Q: The target is the ABC transporter ATP-binding protein ModF from Gammaproteobacteria.

Target sequence: MHLFGRQRGSGETIWDIKKNIGYVSSQLHMDYRVNCSALDVILSGFFDSIGVYQQVPSALQLKVMEWLERLHLASLAKKPFRSLSWGQQRLLLITRAMVKHPPILILDEPLQGLDGVNRKLVKQFIEQLVTNSQTQLLFVSHQDADAPNCITHLFEFVPQENGGYRYVQTALNQIENA

Starting minibinder: NSEEEIRRAIERAIEAAIEEALRRPDGLQLAPVEAGGRAFGVLVLANSPDDITVVVIEFEPGRTLRVFLRR

The two are predicted to dock like this:
Amino acid sequence: MHLFGRQRGSGETIWDIKKNIGYVSSQLHMDYRVNCSALDVILSGFFDSIGVYQQVPSALQLKVMEWLERLHLASLAKKPFRSLSWGQQRLLLITRAMVKHPPILILDEPLQGLDGVNRKLVKQFIEQLVTNSQTQLLFVSHQDADAPNCITHLFEFVPQENGGYRYVQTALNQIENA
Amino acid sequence: NSEEEIRRAIERAIEAAIEEALRRPDGLQLAPVEAGGRAFGVLVLANSPDDITVVVIEFEPGRTLRVFLRR
Repeated sequence: MHLFGRQRGSGETIWDIKKNIGYVSSQLHMDYRVNCSALDVILSGFFDSIGVYQQVPSALQLKVMEWLERLHLASLAKKPFRSLSWGQQRLLLITRAMVKHPPILILDEPLQGLDGVNRKLVKQFIEQLVTNSQTQLLFVSHQDADAPNCITHLFEFVPQENGGYRYVQTALNQIENA
Repeated sequence: NSEEEIRRAIERAIEAAIEEALRRPDGLQLAPVEAGGRAFGVLVLANSPDDITVVVIEFEPGRTLRVFLRR
């Protein structure tokens, strides 16, 4: 899957991912193999890097600790990232994508590779993150019925027997009274 | 070459989808693109004429792709 973001007046091409987009994919998760703390994983979001390779101002460290406390992840802060469960690692990578308060968060199959308990955990976590922010969420899945409860629109690309695709856009009114 | 064909098809779809999204009350437009044996979805999110986000998603042929949006 290829994801491109363009904000008007940016000067970027259609093939470039805009710097202000939060993005998490299975490939990013597979590529995040450095020996660092959970705290450092989230800090790396300020630099768009895998790991931290520079001195980090104390102000940014305080911001990450506030994120961890608000999300009930503070107990993980000093643990090695690689010692955590795959689901816990996914939560930290999603948090990492949010630290710069992007206008949109794009999650490419964020529940892939998770067991039933971790699927629920990650889904509820995504709901909490975006419900408490102005960030728009774009959640891509090939699996049935993985939608978080906060979703407002569904887009479907349905293959046809003789080739091509039928596409459907559906407005969902599940959260109008929240 | 097929990559240039794909690029041109996607660029045309983006321009058309932006025009349509700006007309729509919800500011949303989805356009499918098939080029070079590959399949893409162009999603436009227009908050205003000066705040337009375009996302191009390639997907595996023969599988339903679902995109969930919270706006």

A: Every structure and outcome here is a computer prediction, and none has been measured.

Q: What does T64R do to the binder?

A: Predicted affinity stays about level, so the starting sequence remains the working design. Thr64, in the loop before strand 4, only grazes the target. Arginine forms a salt bridge with target Glu156 and rests against Val158, but contacts elsewhere disappear, including binder Glu58's hydrogen bond to target His2, which may offset the gain.

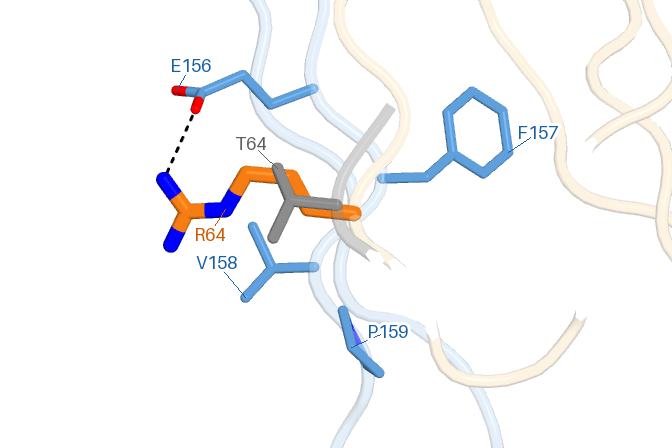
T64R beside target Glu156, Phe157 and Val158, with the old side chain gray, the new one orange and target residues blue. Throughout, dashed lines are the polar contacts of just the one model drawn; the text goes by what most predictions agree on, which may be fewer bonds.

Q: What about D50I, in the loop before strand 3?

A: The predicted effect is neutral, and the mutation is not kept. Asp50 just brushes target Arg8, whereas isoleucine lies against Pro103. Strand 3 gains backbone hydrogen bonds to target Phe4 and Arg6, while other contacts, including those with His2, are lost.

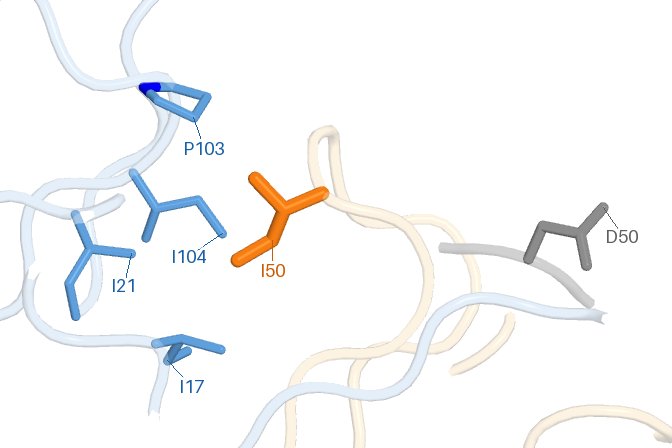
D50I near target Ile21, Pro103 and Ile104, with the old binder laid onto the new pose.

Q: How does E15M fare in helix 1?

A: The calculation shows no real preference, so Glu15 stays. The glutamate skims target Arg6, and methionine skims Glu12 instead. With so little contact, it probably matters little whether this side chain is charged or hydrophobic.

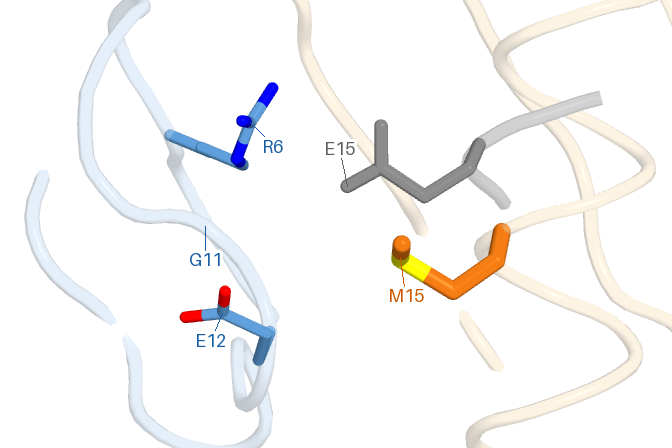
E15M near target Arg6, Gly11 and Glu12.

Q: And F68I, on strand 4?

A: Predicted affinity falls, and Phe68 is retained. Its ring sits among target Phe139, Ala147, Ile151 and Leu154. Isoleucine keeps the backbone hydrogen bond to Phe139 and most of those neighbors, but no longer reaches Leu154. The smaller side chain likely underfills this hydrophobic pocket.

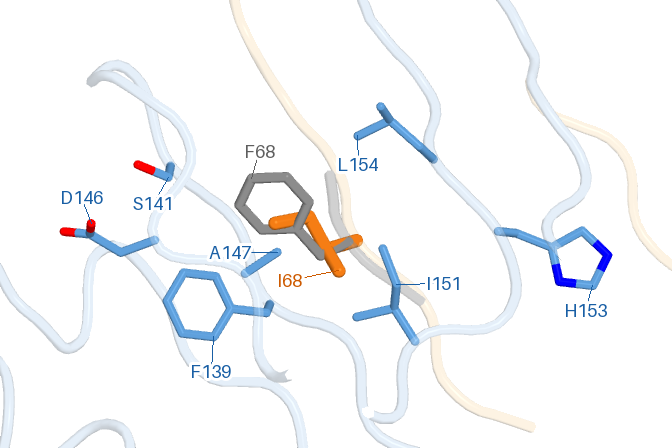
F68I among target Phe139, Ala147, Ile151 and Leu154.

Q: What happens with F59M, in the loop after strand 3?

A: It is computed to be favorable, and this mutant becomes the working design. Phe59 leans on target Phe157 and Tyr165; methionine holds on to these and reaches Tyr167 too. A flexible, sulfur-containing chain may fit between these aromatic rings more easily than another rigid ring. Distant contacts also shift, with binder Asp51 gaining a salt bridge to target Lys18, so the benefit may not be purely local.

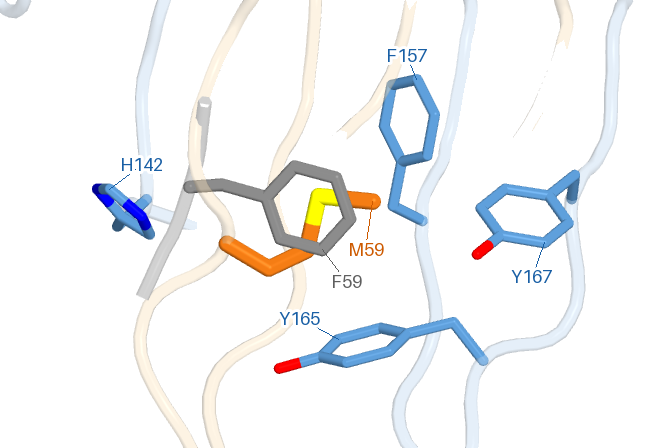
F59M beside target Phe157, Tyr165 and Tyr167.

Q: With Met59 in place, what does L69A do?

A: The predicted effect is negative, so Leu69 stays. This strand 4 leucine covers target His153 and Phe155. Alanine preserves the backbone hydrogen bonds to Thr152 and His153 and still meets Phe155, but loses the side-chain contact with His153. That suggests strand pairing needs the support of hydrophobic bulk here.

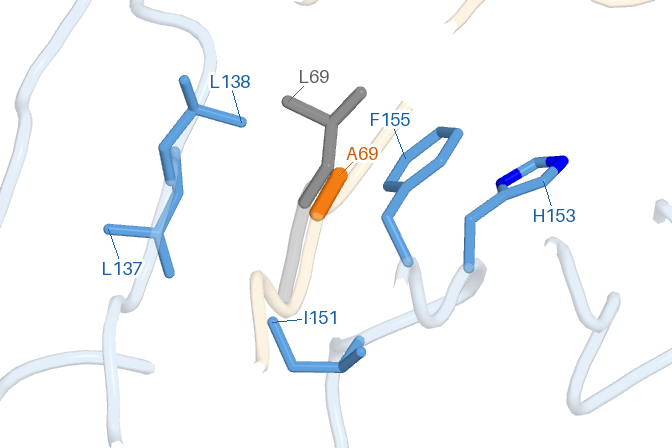
L69A near target Leu138, His153 and Phe155.

Q: How about L30G, on strand 1?

A: Predicted affinity rises, and Gly30 joins Met59 in the working design. Leu30 lies against target Phe155, Phe157 and Tyr167. Glycine gives up that packing but makes a backbone hydrogen bond to Tyr167, while binder Pro32 moves from Tyr167 to Phe157 and Tyr165. Removing the side chain plausibly lets the strand settle closer to this aromatic surface.

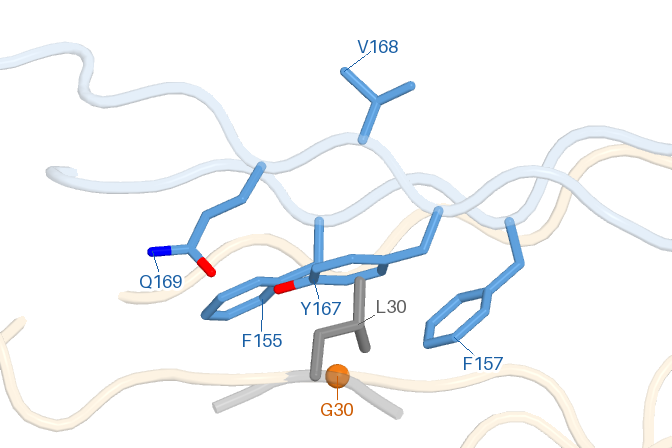
L30G near target Phe155, Phe157 and Tyr167.

Q: What does V67I do on that background?

A: Predicted affinity is essentially unchanged, and Val67 stays. At this strand 4 position, either residue nestles against target Leu138, Val140 and Phe155 and pairs with the Phe155 backbone. The extra carbon finds no new partner, so valine seems sufficient.

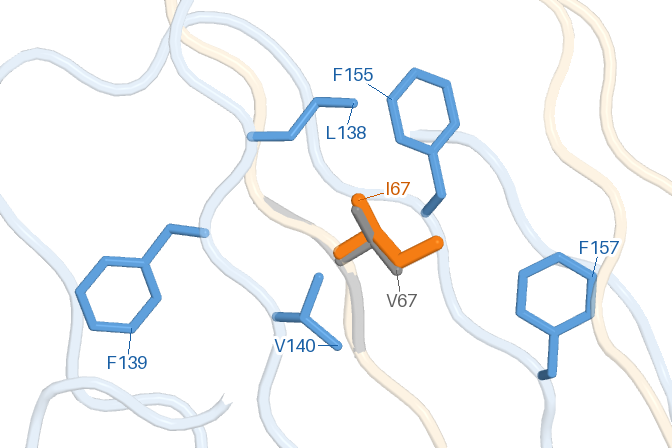
V67I among target Leu138, Val140 and Phe155.

Q: What is the result of L28H, on strand 1?

A: It is neither favored nor disfavored by the calculation, and is set aside. Histidine lies against target His153 and Phe155, just as leucine does. Its ring apparently covers that surface well enough despite being more polar.

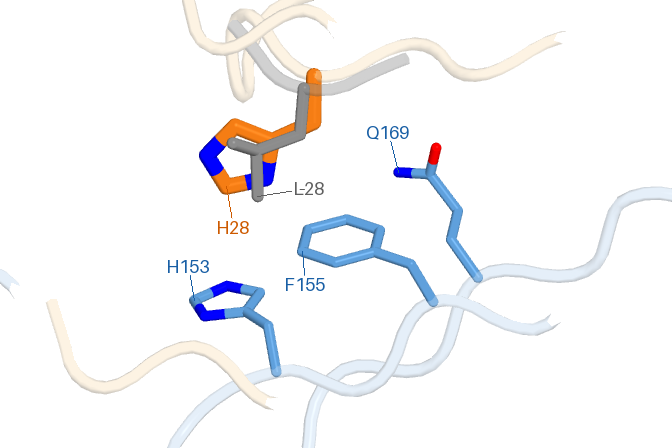
L28H beside target His153, Phe155 and Gln169.

Q: And I52P, on strand 3?

A: The predicted effect is negligible, so Ile52 remains. In the working design, its backbone hydrogen-bonds to that of target Arg6. Proline, which has no amide hydrogen to donate, loses the bond and only grazes Arg6. This end of the strand pairing appears dispensable.

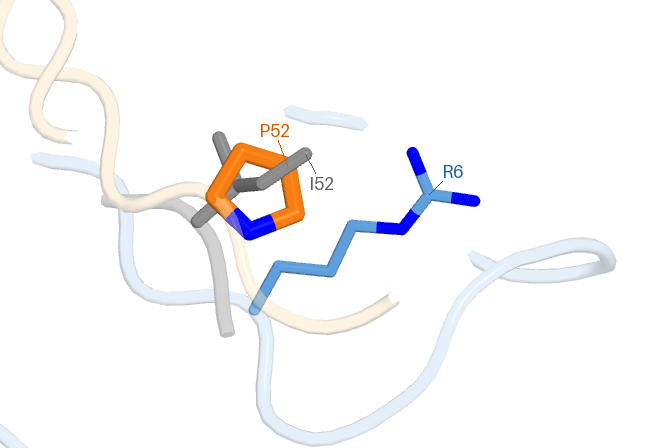
I52P next to target Arg6.

Q: How does L28I compare with the working design?

A: It comes out about even in predicted affinity and is not carried forward. Isoleucine keeps leucine's contacts with target His153 and Phe155 and adds Gln169. Together with the histidine mutant, this suggests the site accepts various medium-sized side chains.

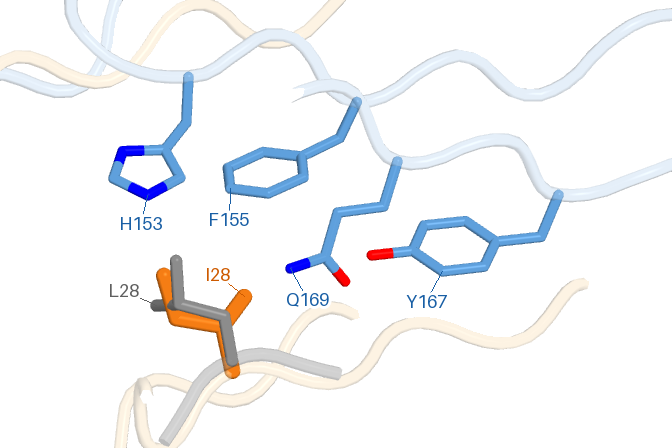
L28I near target His153, Phe155 and Gln169.

Q: What comes of I52W?

A: Predicted affinity hardly moves, and the working design stands. Tryptophan rests against target Arg6, but the backbone hydrogen bond to that residue is gone. Since proline is tolerated too, neither the bond nor side-chain size seems decisive here.

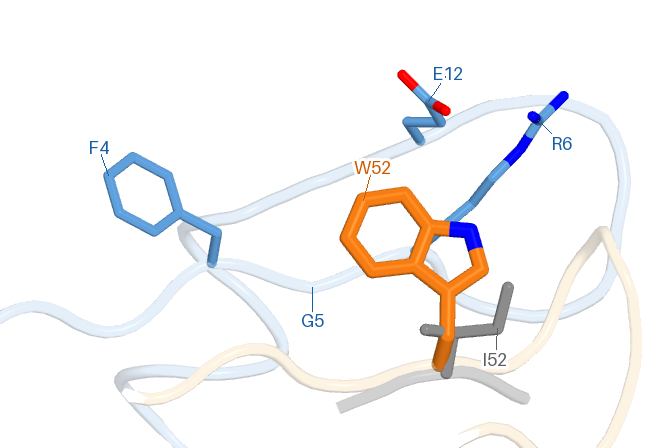
I52W near target Phe4, Arg6 and Glu12.

Q: What does F68W do?

A: It is computed to be neutral, so Phe68 stays. Tryptophan keeps the backbone bond to target Phe139 and contacts Phe139, Ala147, Ile151 and Leu154, though not Ala145, which phenylalanine now touches. Unlike isoleucine, either aromatic residue reaches Leu154, supporting the idea that this pocket needs a large side chain.

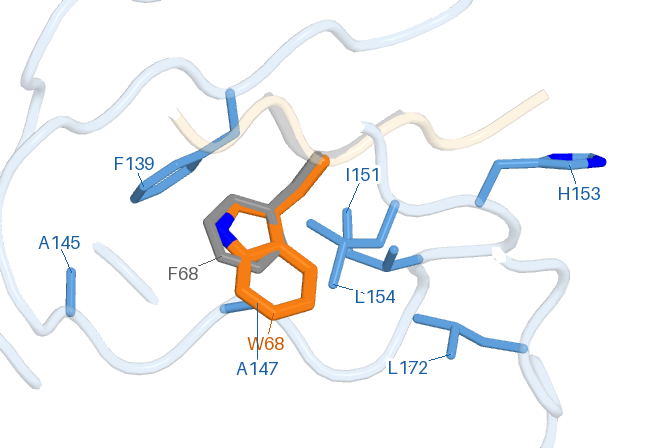
F68W among target Phe139, Ala147, Ile151 and Leu154.

Q: How does R70L fare, at the end of strand 4?

A: There is little change in predicted affinity, and Arg70 is retained. Arginine hydrogen-bonds to the backbone of target Val130 and Thr135 and lies along Val130, Cys150 and Ile151. Leucine loses those bonds and the Ile151 contact, but still meets Val130 and Cys150 and keeps the backbone pairing with Leu137. What the two residues share may be what matters most.

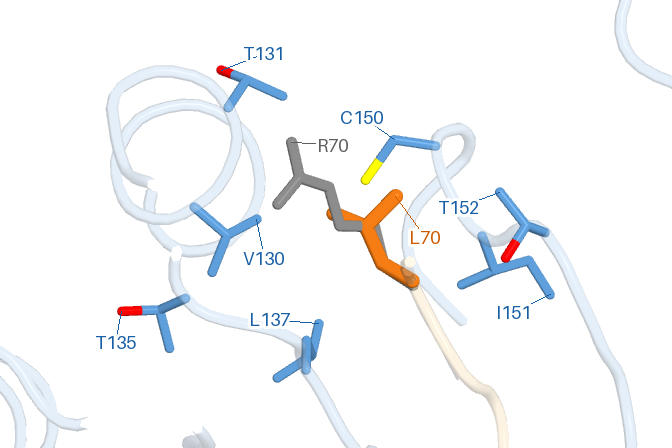
R70L near target Val130, Thr135, Cys150 and Ile151.

Q: What about V55I, on strand 3?

A: The calculation rates it about the same, so it is not adopted. Val55 touches target Leu3, and isoleucine extends to Ile106 and Leu138 as well. Meanwhile, binder Ile10 and Glu11 lose contact with target Trp15, perhaps canceling the added hydrophobic packing.

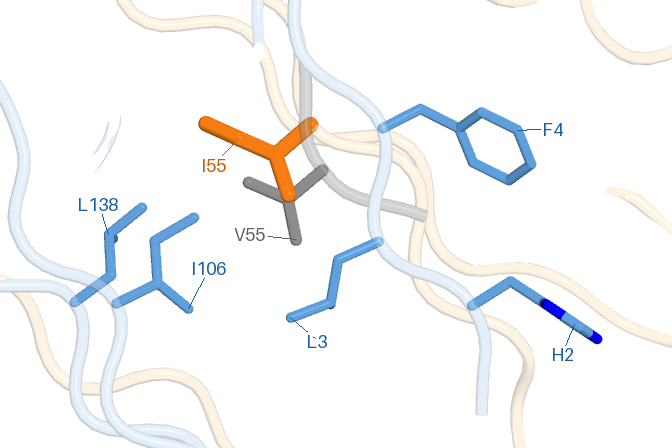
V55I among target Leu3, Ile106 and Leu138.

Q: And E11V, in helix 1?

A: The predicted effect is close to nil, and Glu11 stays. The glutamate lies against target Trp15 and hydrogen-bonds to it, while valine makes no consistent contact. Binder Ile10 also leaves Trp15, and binder Ile14 leaves target Ile14, so these helix contacts seem to contribute little.

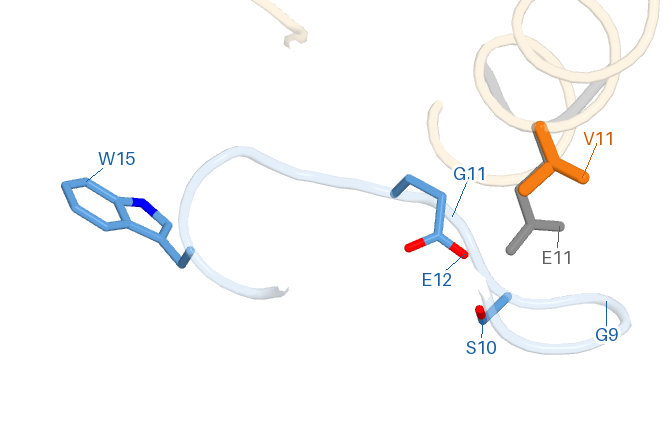
E11V near target Glu12 and Trp15.

Q: What does L65I do, at the start of strand 4?

A: Predicted affinity holds steady, and Leu65 is kept. Leucine sits against target His142 and Phe157. Isoleucine retains His142 and the backbone bond to Phe157 but loses the side-chain contact there. New contacts from binder Arg66 to target Asp144, and from binder Phe68 to Ser141 and Asp146, may compensate.

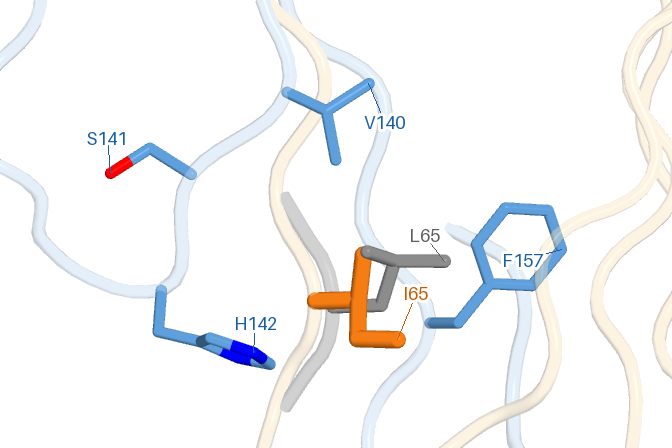
L65I beside target His142 and Phe157.

Q: Which design is best overall?

A: The one carrying L30G/F59M, whose predicted affinity is far above that of the starting design, with a confidently modelled interface.

Final sequence: NSEEEIRRAIERAIEAAIEEALRRPDGLQGAPVEAGGRAFGVLVLANSPDDITVVVIEMEPGRTLRVFLRR

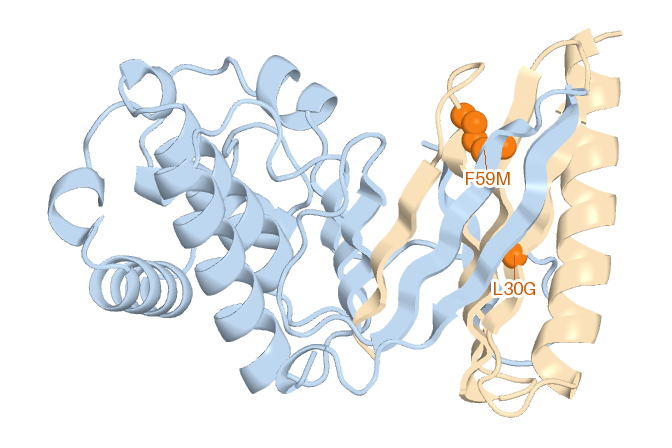
The whole final complex, with the target pale blue, the binder pale orange and the changed positions, L30G and F59M, as orange spheres.

Q: What does this target want from a binder?

A: The predictions favor a binder that pairs its strands with the target's and fills the hydrophobic surfaces alongside. Binder strand 4, from Leu65 to Arg70, makes backbone hydrogen bonds with target Leu137 to Ser141 on one side and Thr152 to Phe157 on the other. Strand 3 pairs with target His2, Phe4 and Arg6.

On strand 4, the calculation favors a large aromatic residue at 68, either phenylalanine or tryptophan, and leucine over alanine at 69. Shrinking these side chains is the thing to avoid, since predicted affinity falls even with their backbone bonds intact. Leucine or isoleucine serves at 65, and valine or isoleucine at 67.

Near target Phe157, Tyr165 and Tyr167, the predictions favor less bulk or more flexibility: glycine over leucine at binder position 30, and methionine over phenylalanine at 59. In the final model, Gly30 hydrogen-bonds to Tyr167, while Pro32 and Met59 cover Phe157 and Tyr165.

Binder positions 11, 15, 28, 50, 52, 55, 64 and 70 tolerate the mutations tried without a predicted gain, so an extra salt bridge or hydrophobic contact there should not be assumed to help.